The target is ribosome maturation factor RimM from a Rhodothermaceae bacterium.

Target sequence: MFDGTLSPDNLLLVGRIVRTHGLKGECKVVPESDDPNRLRNLKRIWLGDTPQTAQPYNVESTRLQNSRRGTTVLMQFTGIHTVTDAEGLGKPLVFADLNDLPPLQPGEFFLHDLIGVEVVTDEGESVGTLKDIWDTQSHSLYLIERPGKKEALIPAVPAFIVSTDVDRRRVVIRTVEGLLD

Starting minibinder sequence: RMPRPEDFKGKTREEAHEIFRKFLKEEGAEYPLIELMAIASYLSRKYDNDKEIFEILFEWEEQ

Here is the predicted structure of the unmutated complex.
Amino acid sequence: MFDGTLSPDNLLLVGRIVRTHGLKGECKVVPESDDPNRLRNLKRIWLGDTPQTAQPYNVESTRLQNSRRGTTVLMQFTGIHTVTDAEGLGKPLVFADLNDLPPLQPGEFFLHDLIGVEVVTDEGESVGTLKDIWDTQSHSLYLIERPGKKEALIPAVPAFIVSTDVDRRRVVIRTVEGLLD
Amino acid sequence: RMPRPEDFKGKTREEAHEIFRKFLKEEGAEYPLIELMAIASYLSRKYDNDKEIFEILFEWEEQ
């Protein structure tokens, strides 16, 4: 009796399934927000192309996997226990009920809220404007529009992103020889 | 040795992918990830926002 009690207006995009992980049907989820821990305690999520077409799944477990590039969320769903089962899910968007999510803390943000912010280097040099965020199988890329220069793709990982200041609408990236040439 | 811009002069996108893959396989672990990402960023610009360069890097790094 849940089909009529959950409104699409209450589902929020929280990530994407990008690939399978391991042999037991875990799925790697790229979070939409800067804090993957927001996904840690979700017991139910919706998978699909839109909030209106997404189908509910129960989350059996969630674990975080740390790497040099950052933290990845791994989710195990009820009934999805093999690589074949997980591959059958494809690469859907992941939605959650707004009421199941903690409020954003000061300084936390969703990645797409950064579109349009100024990008500067850690030496204070202006680079351009964040035009878009593209996804890879593991991490997001920032597409930076630069006045008078080719656009630049840079990986949105802690090794490279020095700070993100949502209130000042600014992202600071590390100065690296060759990166922006 | 770390690839330089001259190593890609006159190379197609597909040739650059193979050069980068070979470098990563043979020498990638010798360098900080930030330097590998800088090369990837350069190659992506050279080939008109080619995001596949980053897929090559990240797939290699995960293995």

All structures and outcomes here are computed predictions, not measurements, and real binding may differ.

## Variant 1

Against the starting design, the first baseline, a binder with serine in place of Asp50 and glycine in place of Glu61 is predicted to lose heavily on affinity. No reliable binding arrangement emerges. Asp50 has no stable target contact, whereas Glu61 forms salt bridges with target Arg68 and Arg69. Glycine removes these, but its tendency to loosen a helix, here the binder's third, may matter more.

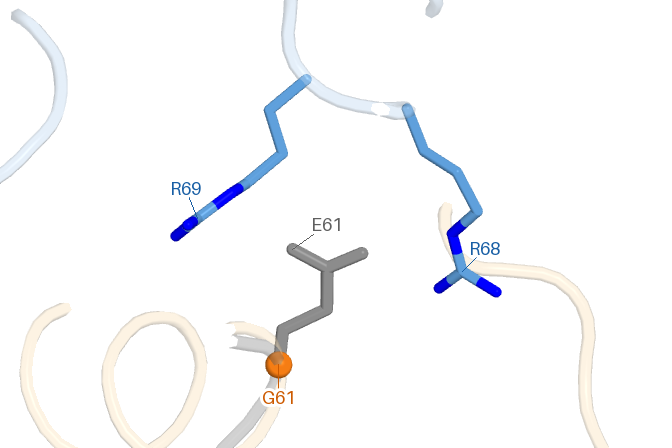
Glycine in place of Glu61 near target Arg68 and Arg69, overlaid on the baseline pose, with the old side chain gray, the new residue orange and target residues blue. Each close-up shows one of several predicted models, with close polar atoms joined by dashes; some don't hold up in repeat predictions, and the text doesn't count them.

## Variant 2

The mutant with arginine in place of Tyr42 and leucine in place of Glu61 looks like an improvement in predicted binding. Tyr42 only grazes target Gly178, while arginine hydrogen-bonds to its backbone. Binder Arg45 trades its own bond there for one to target Asp181. Leu61 makes no lasting contact, so the former salt bridges appear dispensable, and unlike glycine it suits a helix. Both mutations enter the baseline.

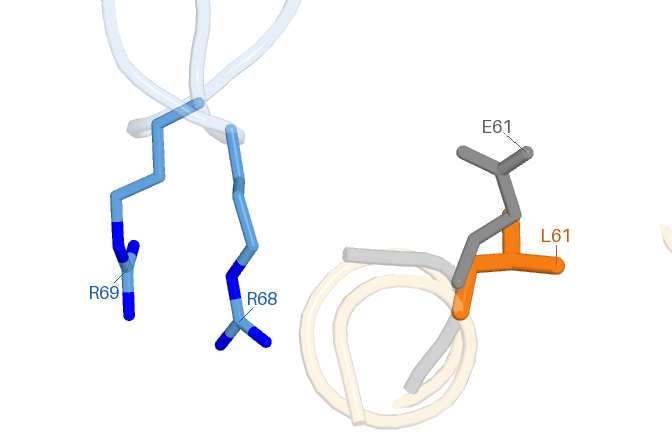
Leucine in place of Glu61, with target Arg68 and Arg69.

## Variant 3

The predicted binding outcome for glutamine in place of Arg42 and leucine in place of Phe58, relative to the baseline, is a large loss. The complex cannot be modelled with confidence. Arg42's bond to target Gly178 is at stake, as is Phe58's seat against target Thr136, His139, Leu141 and Pro155. Leucine may be too small to cover that surface.

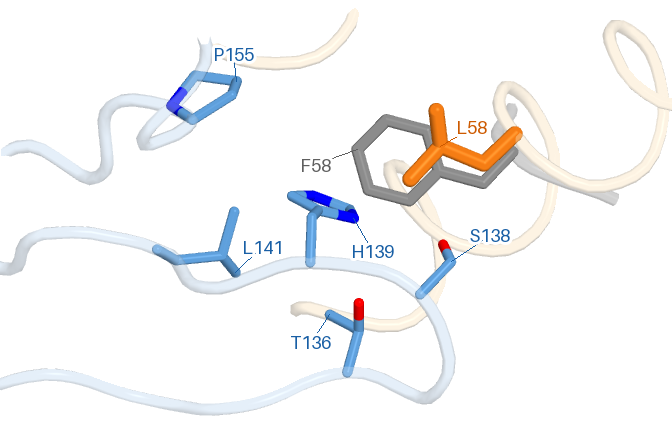
Leucine in place of Phe58, with target Thr136, Ser138, His139, Leu141 and Pro155.

## Variant 4

Against the baseline, the variant with tryptophan in place of Ala38 and tyrosine in place of Arg42 loses badly on predicted affinity. Its placement is uncertain. Ala38, in the second helix, rests against target Leu179, where an indole ring may not fit. Because the starting design accommodates Tyr42, tryptophan is the likelier cause.

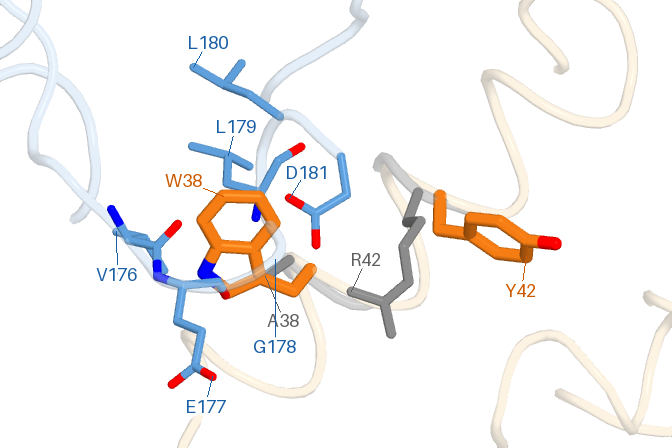
Tryptophan in place of Ala38 and tyrosine in place of Arg42, overlaid on the baseline pose near target Val176 through Asp181.

## Variant 5

With phenylalanine in place of Arg42, lysine in place of Arg45 and isoleucine in place of Glu62, the mutant looks like a long step backward in modelled binding. No dependable complex results. Arg45 lies against target Glu151, Ala152 and Leu180 and bonds to the backbone of Leu179 and Asp181, a network lysine may be unable to span. The other mutations preclude Arg42's side-chain hydrogen bond and Glu62's salt bridge with target Arg69.

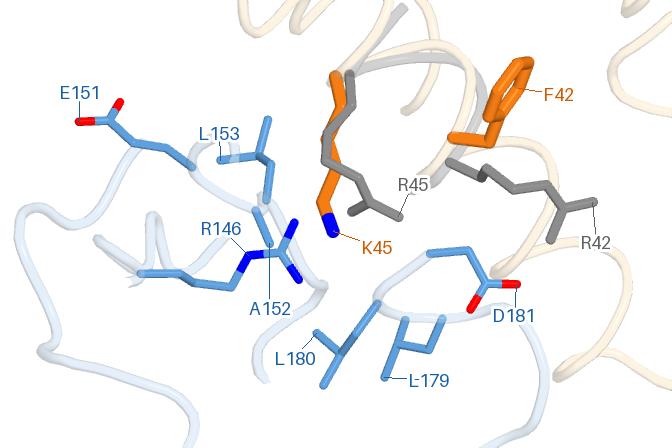
Lysine in place of Arg45 and phenylalanine in place of Arg42, overlaid on the baseline pose near target Glu151, Ala152 and Leu179 through Asp181.

## Variant 6

For glycine in place of Ala38 and proline in place of Glu62, the computed outcome is a large loss of binding. The docking is unresolved. Glycine removes the methyl group touching target Leu179, and proline removes the charge paired with target Arg69. Both may also destabilize their helices.

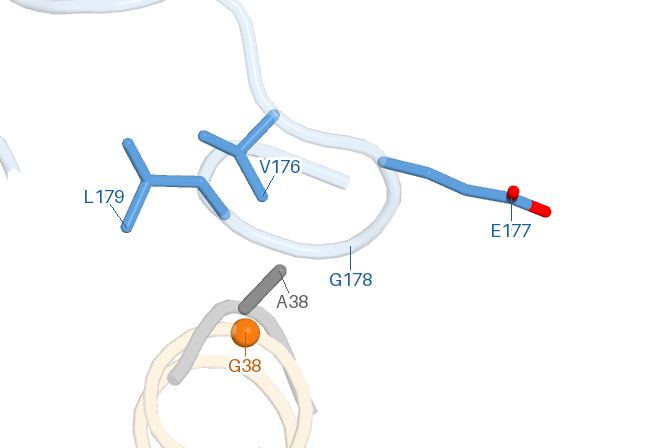
Glycine in place of Ala38, with target Val176 through Leu179.

## Variant 7

The variant with arginine in place of Ala38, glutamate in place of Ser44 and isoleucine in place of Lys51 falls far below the baseline on predicted affinity. No credible arrangement is found. Ala38 meets target Leu179 and Ser44 skims target Leu153, so larger, charged side chains may suit neither site. Isoleucine also cannot reproduce Lys51's hydrogen bond to the backbone of target Asp135.

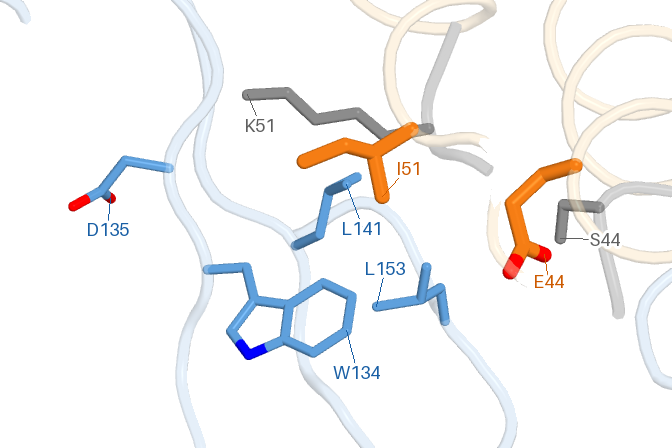
Isoleucine in place of Lys51 and glutamate in place of Ser44, with target Trp134, Asp135, Leu141 and Leu153.

## Variant 8

The mutant with isoleucine in place of Phe54 and proline in place of Glu55 looks like a major setback for predicted binding. Its position on the target is unclear. Phe54 covers a hydrophobic patch of target Leu141, Leu153 and Pro155, which isoleucine may fill poorly. Glu55 contacts target Thr136 and bonds to the Gln137 backbone, and proline here probably distorts the third helix.

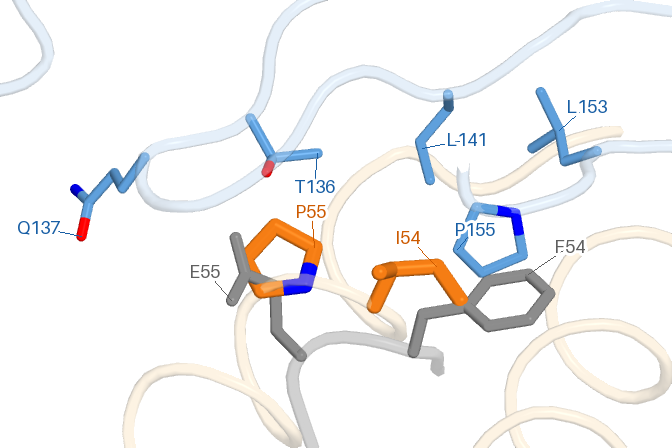
Isoleucine in place of Phe54 and proline in place of Glu55, with target Thr136, Gln137, Leu141, Leu153 and Pro155.

## Variant 9

The expected binding outcome for glutamate in place of Arg42 and histidine in place of Phe58 is a steep loss against the baseline. The modelled complex is unreliable. Glutamate cannot donate Arg42's hydrogen bond to target Gly178 and brings negative charge toward an acidic loop. Histidine, smaller and more polar than phenylalanine, may suit target Leu141 and Pro155 less well.

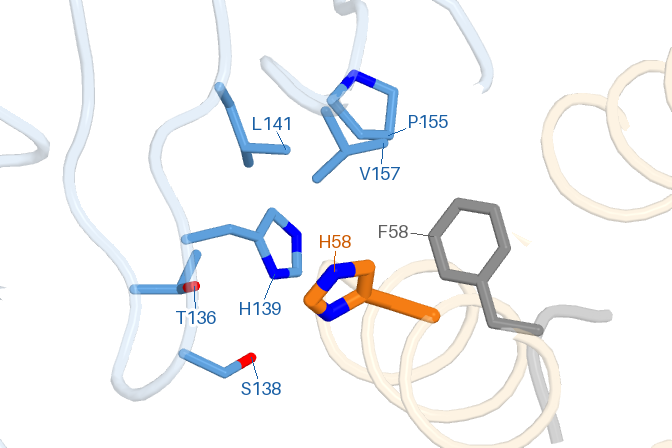
Histidine in place of Phe58, with target Thr136, Ser138, His139, Leu141, Pro155 and Val157.

## Variant 10

Against the baseline, the variant with threonine in place of Arg45, aspartate in place of Asn49 and isoleucine in place of Glu55 loses greatly on computed affinity. No trustworthy placement emerges. Threonine is probably too short for Arg45's backbone partners. Asn49 touches target Trp134 and Leu153 and bonds to the Glu151 backbone, an unpromising setting for an acid. Isoleucine cannot maintain Glu55's bond to target Gln137.

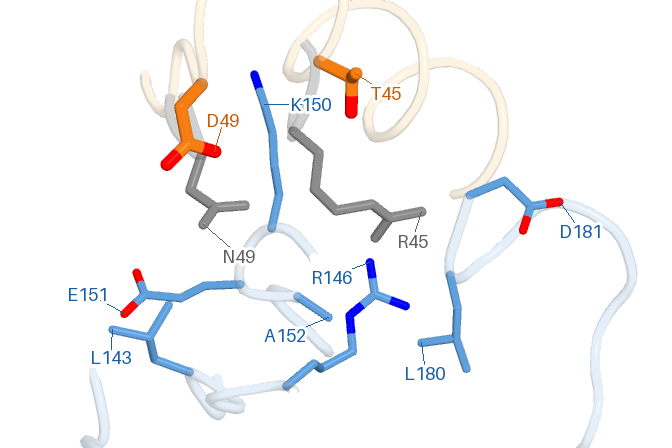
Threonine in place of Arg45 and aspartate in place of Asn49, with target Leu143, Arg146, Lys150 through Ala152, Leu180 and Asp181.

## Variant 11

The mutant with leucine in place of Asn49 and arginine in place of Lys51 looks like a step forward in predicted binding. In the loop between the second and third helices, Leu49 gives up a hydrogen bond but contacts target Trp134, Leu143, Glu151 and Leu153, plausibly suiting this largely nonpolar site. Arg51 keeps the bond to target Asp135 and adds contact with Trp134. Binder Arg45 also takes back the target Gly178 bond from Arg42. Both mutations are carried forward.

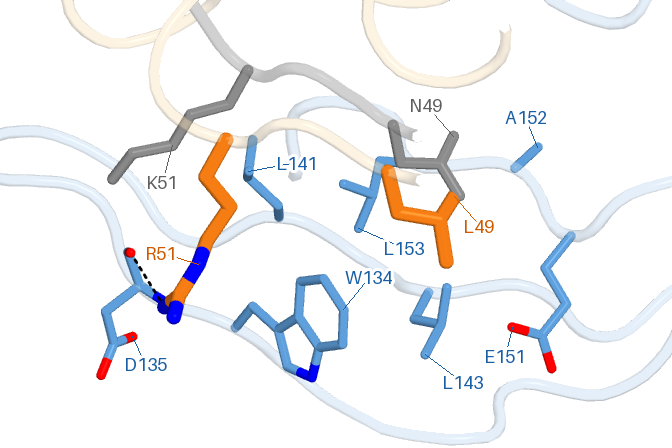
Leucine in place of Asn49 and arginine in place of Lys51, with target Trp134, Asp135, Leu141, Leu143 and Glu151 through Leu153.

## Variant 12

With the new baseline as the comparison, glycine in place of Phe54 and alanine in place of Glu62 give a large predicted loss of binding. The arrangement becomes indeterminate. Glycine presumably leaves target Leu141, Leu153 and Pro155 uncovered. Alanine cannot form Glu62's current salt bridge with target Arg19 or its hydrogen bond to Ser138.

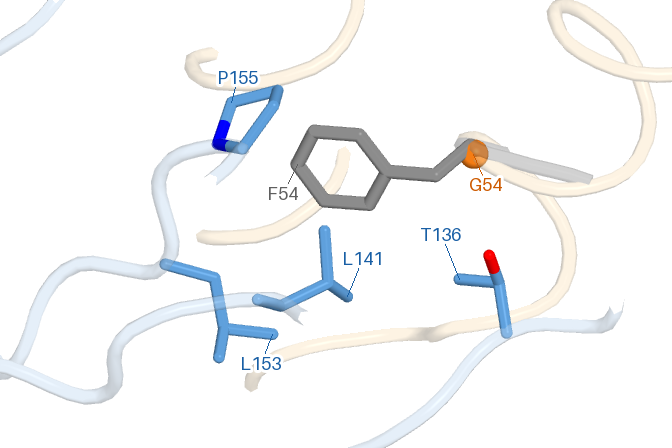
Glycine in place of Phe54, overlaid on the baseline pose near target Thr136, Leu141, Leu153 and Pro155.

## Variant 13

The variant with leucine in place of Arg45, lysine in place of Leu49 and glutamine in place of Asp50 trails the baseline by far on predicted affinity. Its docking is doubtful. Leucine cannot supply Arg45's bonds to the backbone of target Gly178, Leu179 and Asp181, and lysine brings charge to Leu49's hydrophobic site. Asp50 has no persistent contact to lose.

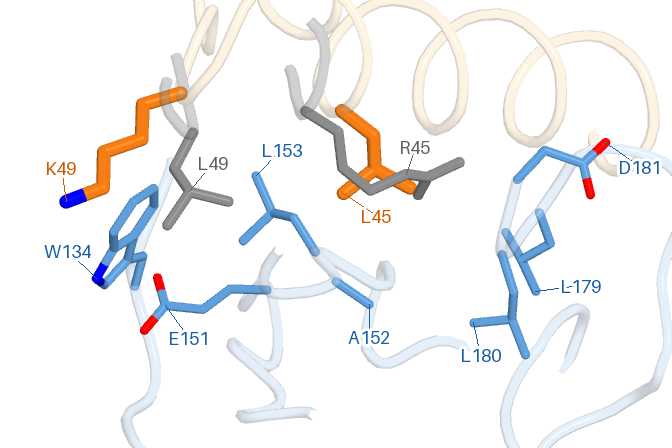
Leucine in place of Arg45 and lysine in place of Leu49, with target Trp134, Glu151 through Leu153 and Leu179 through Asp181.

## Variant 14

With histidine in place of Arg51 and tyrosine in place of Phe54, the mutant looks like a large step backward in computed binding. His51 loses target Trp134 and Asp135 and only brushes nearby residues. Tyr54 keeps phenylalanine's contacts and gains a bond to the backbone of target Leu153, while binder Ser41 loses its bond to that residue. Binder Ala38 also parts from target Leu179, suggesting a disturbed fit.

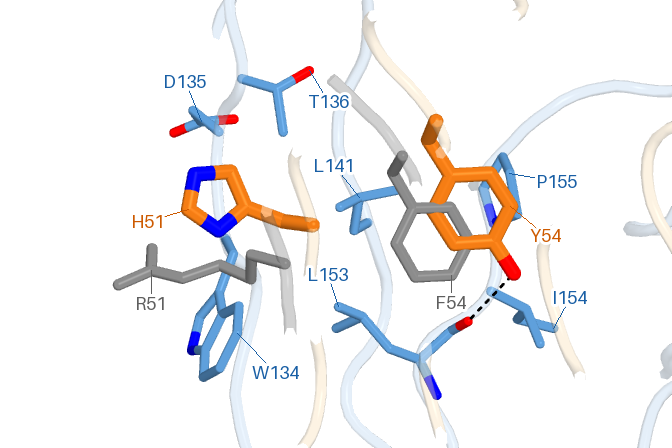
Tyrosine in place of Phe54 and histidine in place of Arg51, with target Trp134 through Thr136, Leu141 and Leu153 through Pro155.

## Variant 15

The predicted binding outcome for valine in place of Phe54, leucine in place of Phe58 and tryptophan in place of Glu62 is a severe loss. No convincing complex appears. Both rings flanking target Pro155 give way to smaller side chains, probably leaving gaps, and tryptophan cannot replace Glu62's salt bridge with target Arg19.

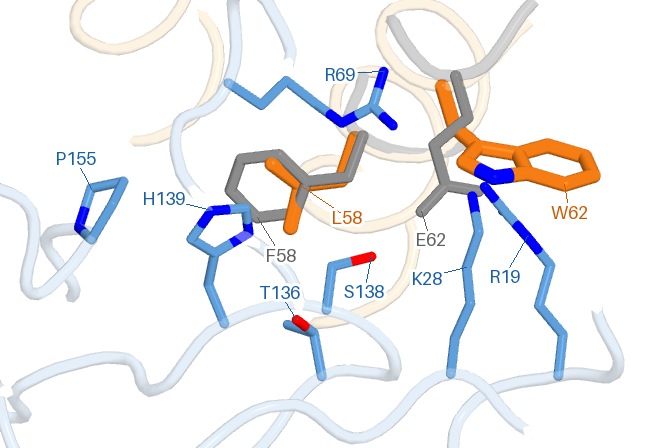
Tryptophan in place of Glu62 and leucine in place of Phe58, overlaid on the baseline pose near target Arg19, Arg69, Ser138, His139 and Pro155.

## Variant 16

Against the baseline, the variant with leucine in place of Phe54 and valine in place of Glu55 loses substantially on modelled affinity. Its orientation is uncertain. Leucine may lack the ring's broad fit over target Leu141, Leu153 and Pro155. Valine, a poor helix former, cannot make Glu55's bond to target Gln137.

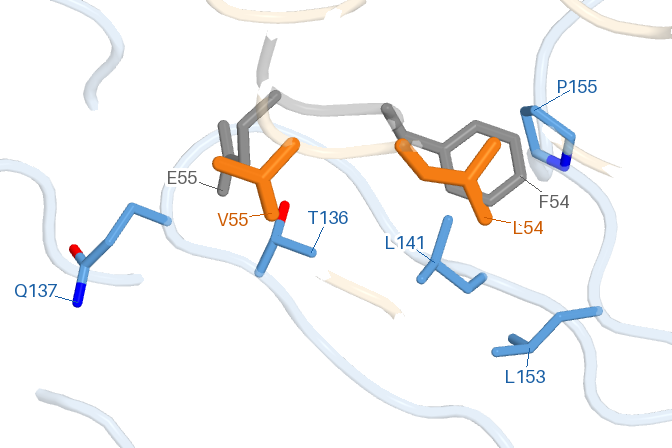
Leucine in place of Phe54 and valine in place of Glu55, with target Thr136, Gln137, Leu141, Leu153 and Pro155.

## Variant 17

The mutant with histidine in place of Arg42 and arginine in place of Trp60 looks much worse in predicted binding. The complex is poorly defined. Arg42 now forms a salt bridge with target Asp181, which the shorter, mostly neutral histidine is unlikely to keep. Trp60 scarcely reaches target Arg68, so its replacement may act through charge repulsion or the binder's fold.

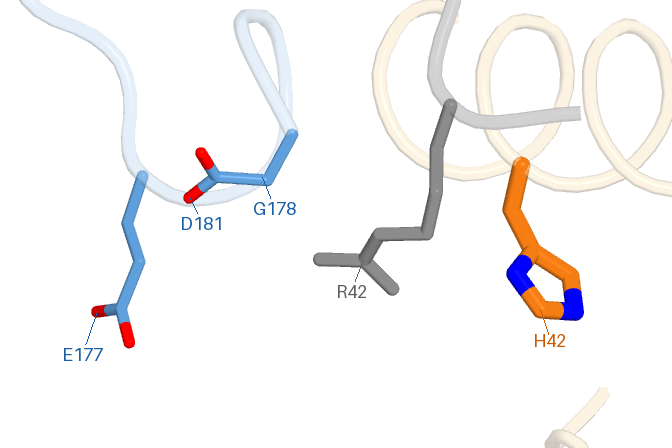
Histidine in place of Arg42, with target Glu177, Gly178 and Asp181.

## Variant 18

For proline in place of Leu33, alanine in place of Ser41 and lysine in place of Arg51, the predicted binding outcome is a gain over the baseline. Neither residue at position 33 holds a target contact. Ala41 stays against target Leu179 but gives up serine's backbone bonds to Leu153 and Leu179. Lys51 preserves arginine's contacts, and binder Phe58 regains target Leu141. These changes do not clearly explain the gain. All three mutations are retained.

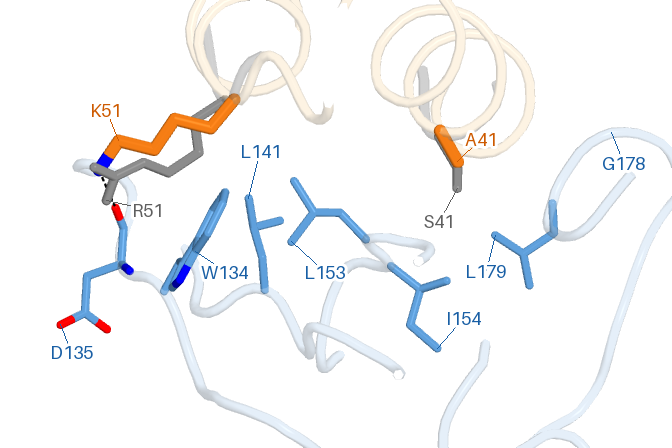
Lysine in place of Arg51 and alanine in place of Ser41, with target Trp134, Asp135, Leu141, Leu153, Ile154, Gly178 and Leu179.

## Final design

Variant 18 is the best overall, with a confidently modelled interface and predicted binding far better than at the start. It differs from the starting binder by Pro33, Ala41, Arg42, Leu49 and Leu61.

Final sequence: RMPRPEDFKGKTREEAHEIFRKFLKEEGAEYPPIELMAIAARLSRKYDLDKEIFEILFEWLEQ

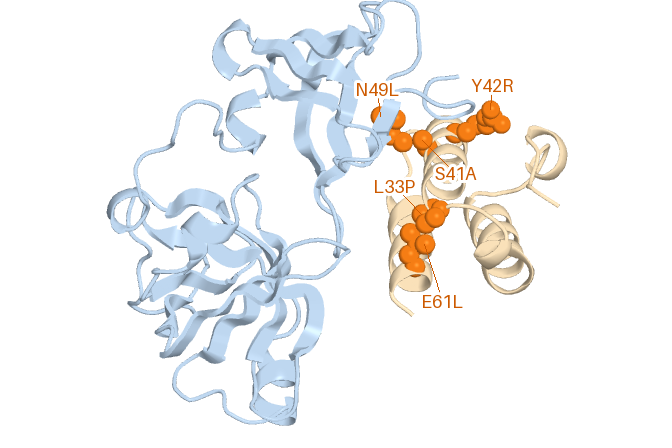
The final complex, with the target pale blue, the binder pale orange and side chains that differ from the start as orange spheres.

Because every variant combines mutations, individual preferences remain inferences. The predictions favor a hydrophobic center, with binder Phe54 and Phe58 over target Leu141 and Pro155, and Leu49 against target Trp134, Leu143 and Leu153. Binder Ile34 and Met37, never varied, cover target Phe160. Alanine suits binder positions 38 and 41, beside target Gly178 and Leu179.

Around this center, the predictions favor long polar side chains on the binder: Arg45 for the backbone of target Gly178 and Leu179, Arg42 for Asp181, lysine or arginine at 51 for Asp135, Glu55 for Gln137 and Glu62 for Ser138. The salt bridges from position 61 appear unnecessary. They disfavor replacing either interface phenylalanine or Arg45, adding bulk at 38, placing charge at 49, and introducing glycine or proline at the tested positions 38, 54, 55, 61 and 62.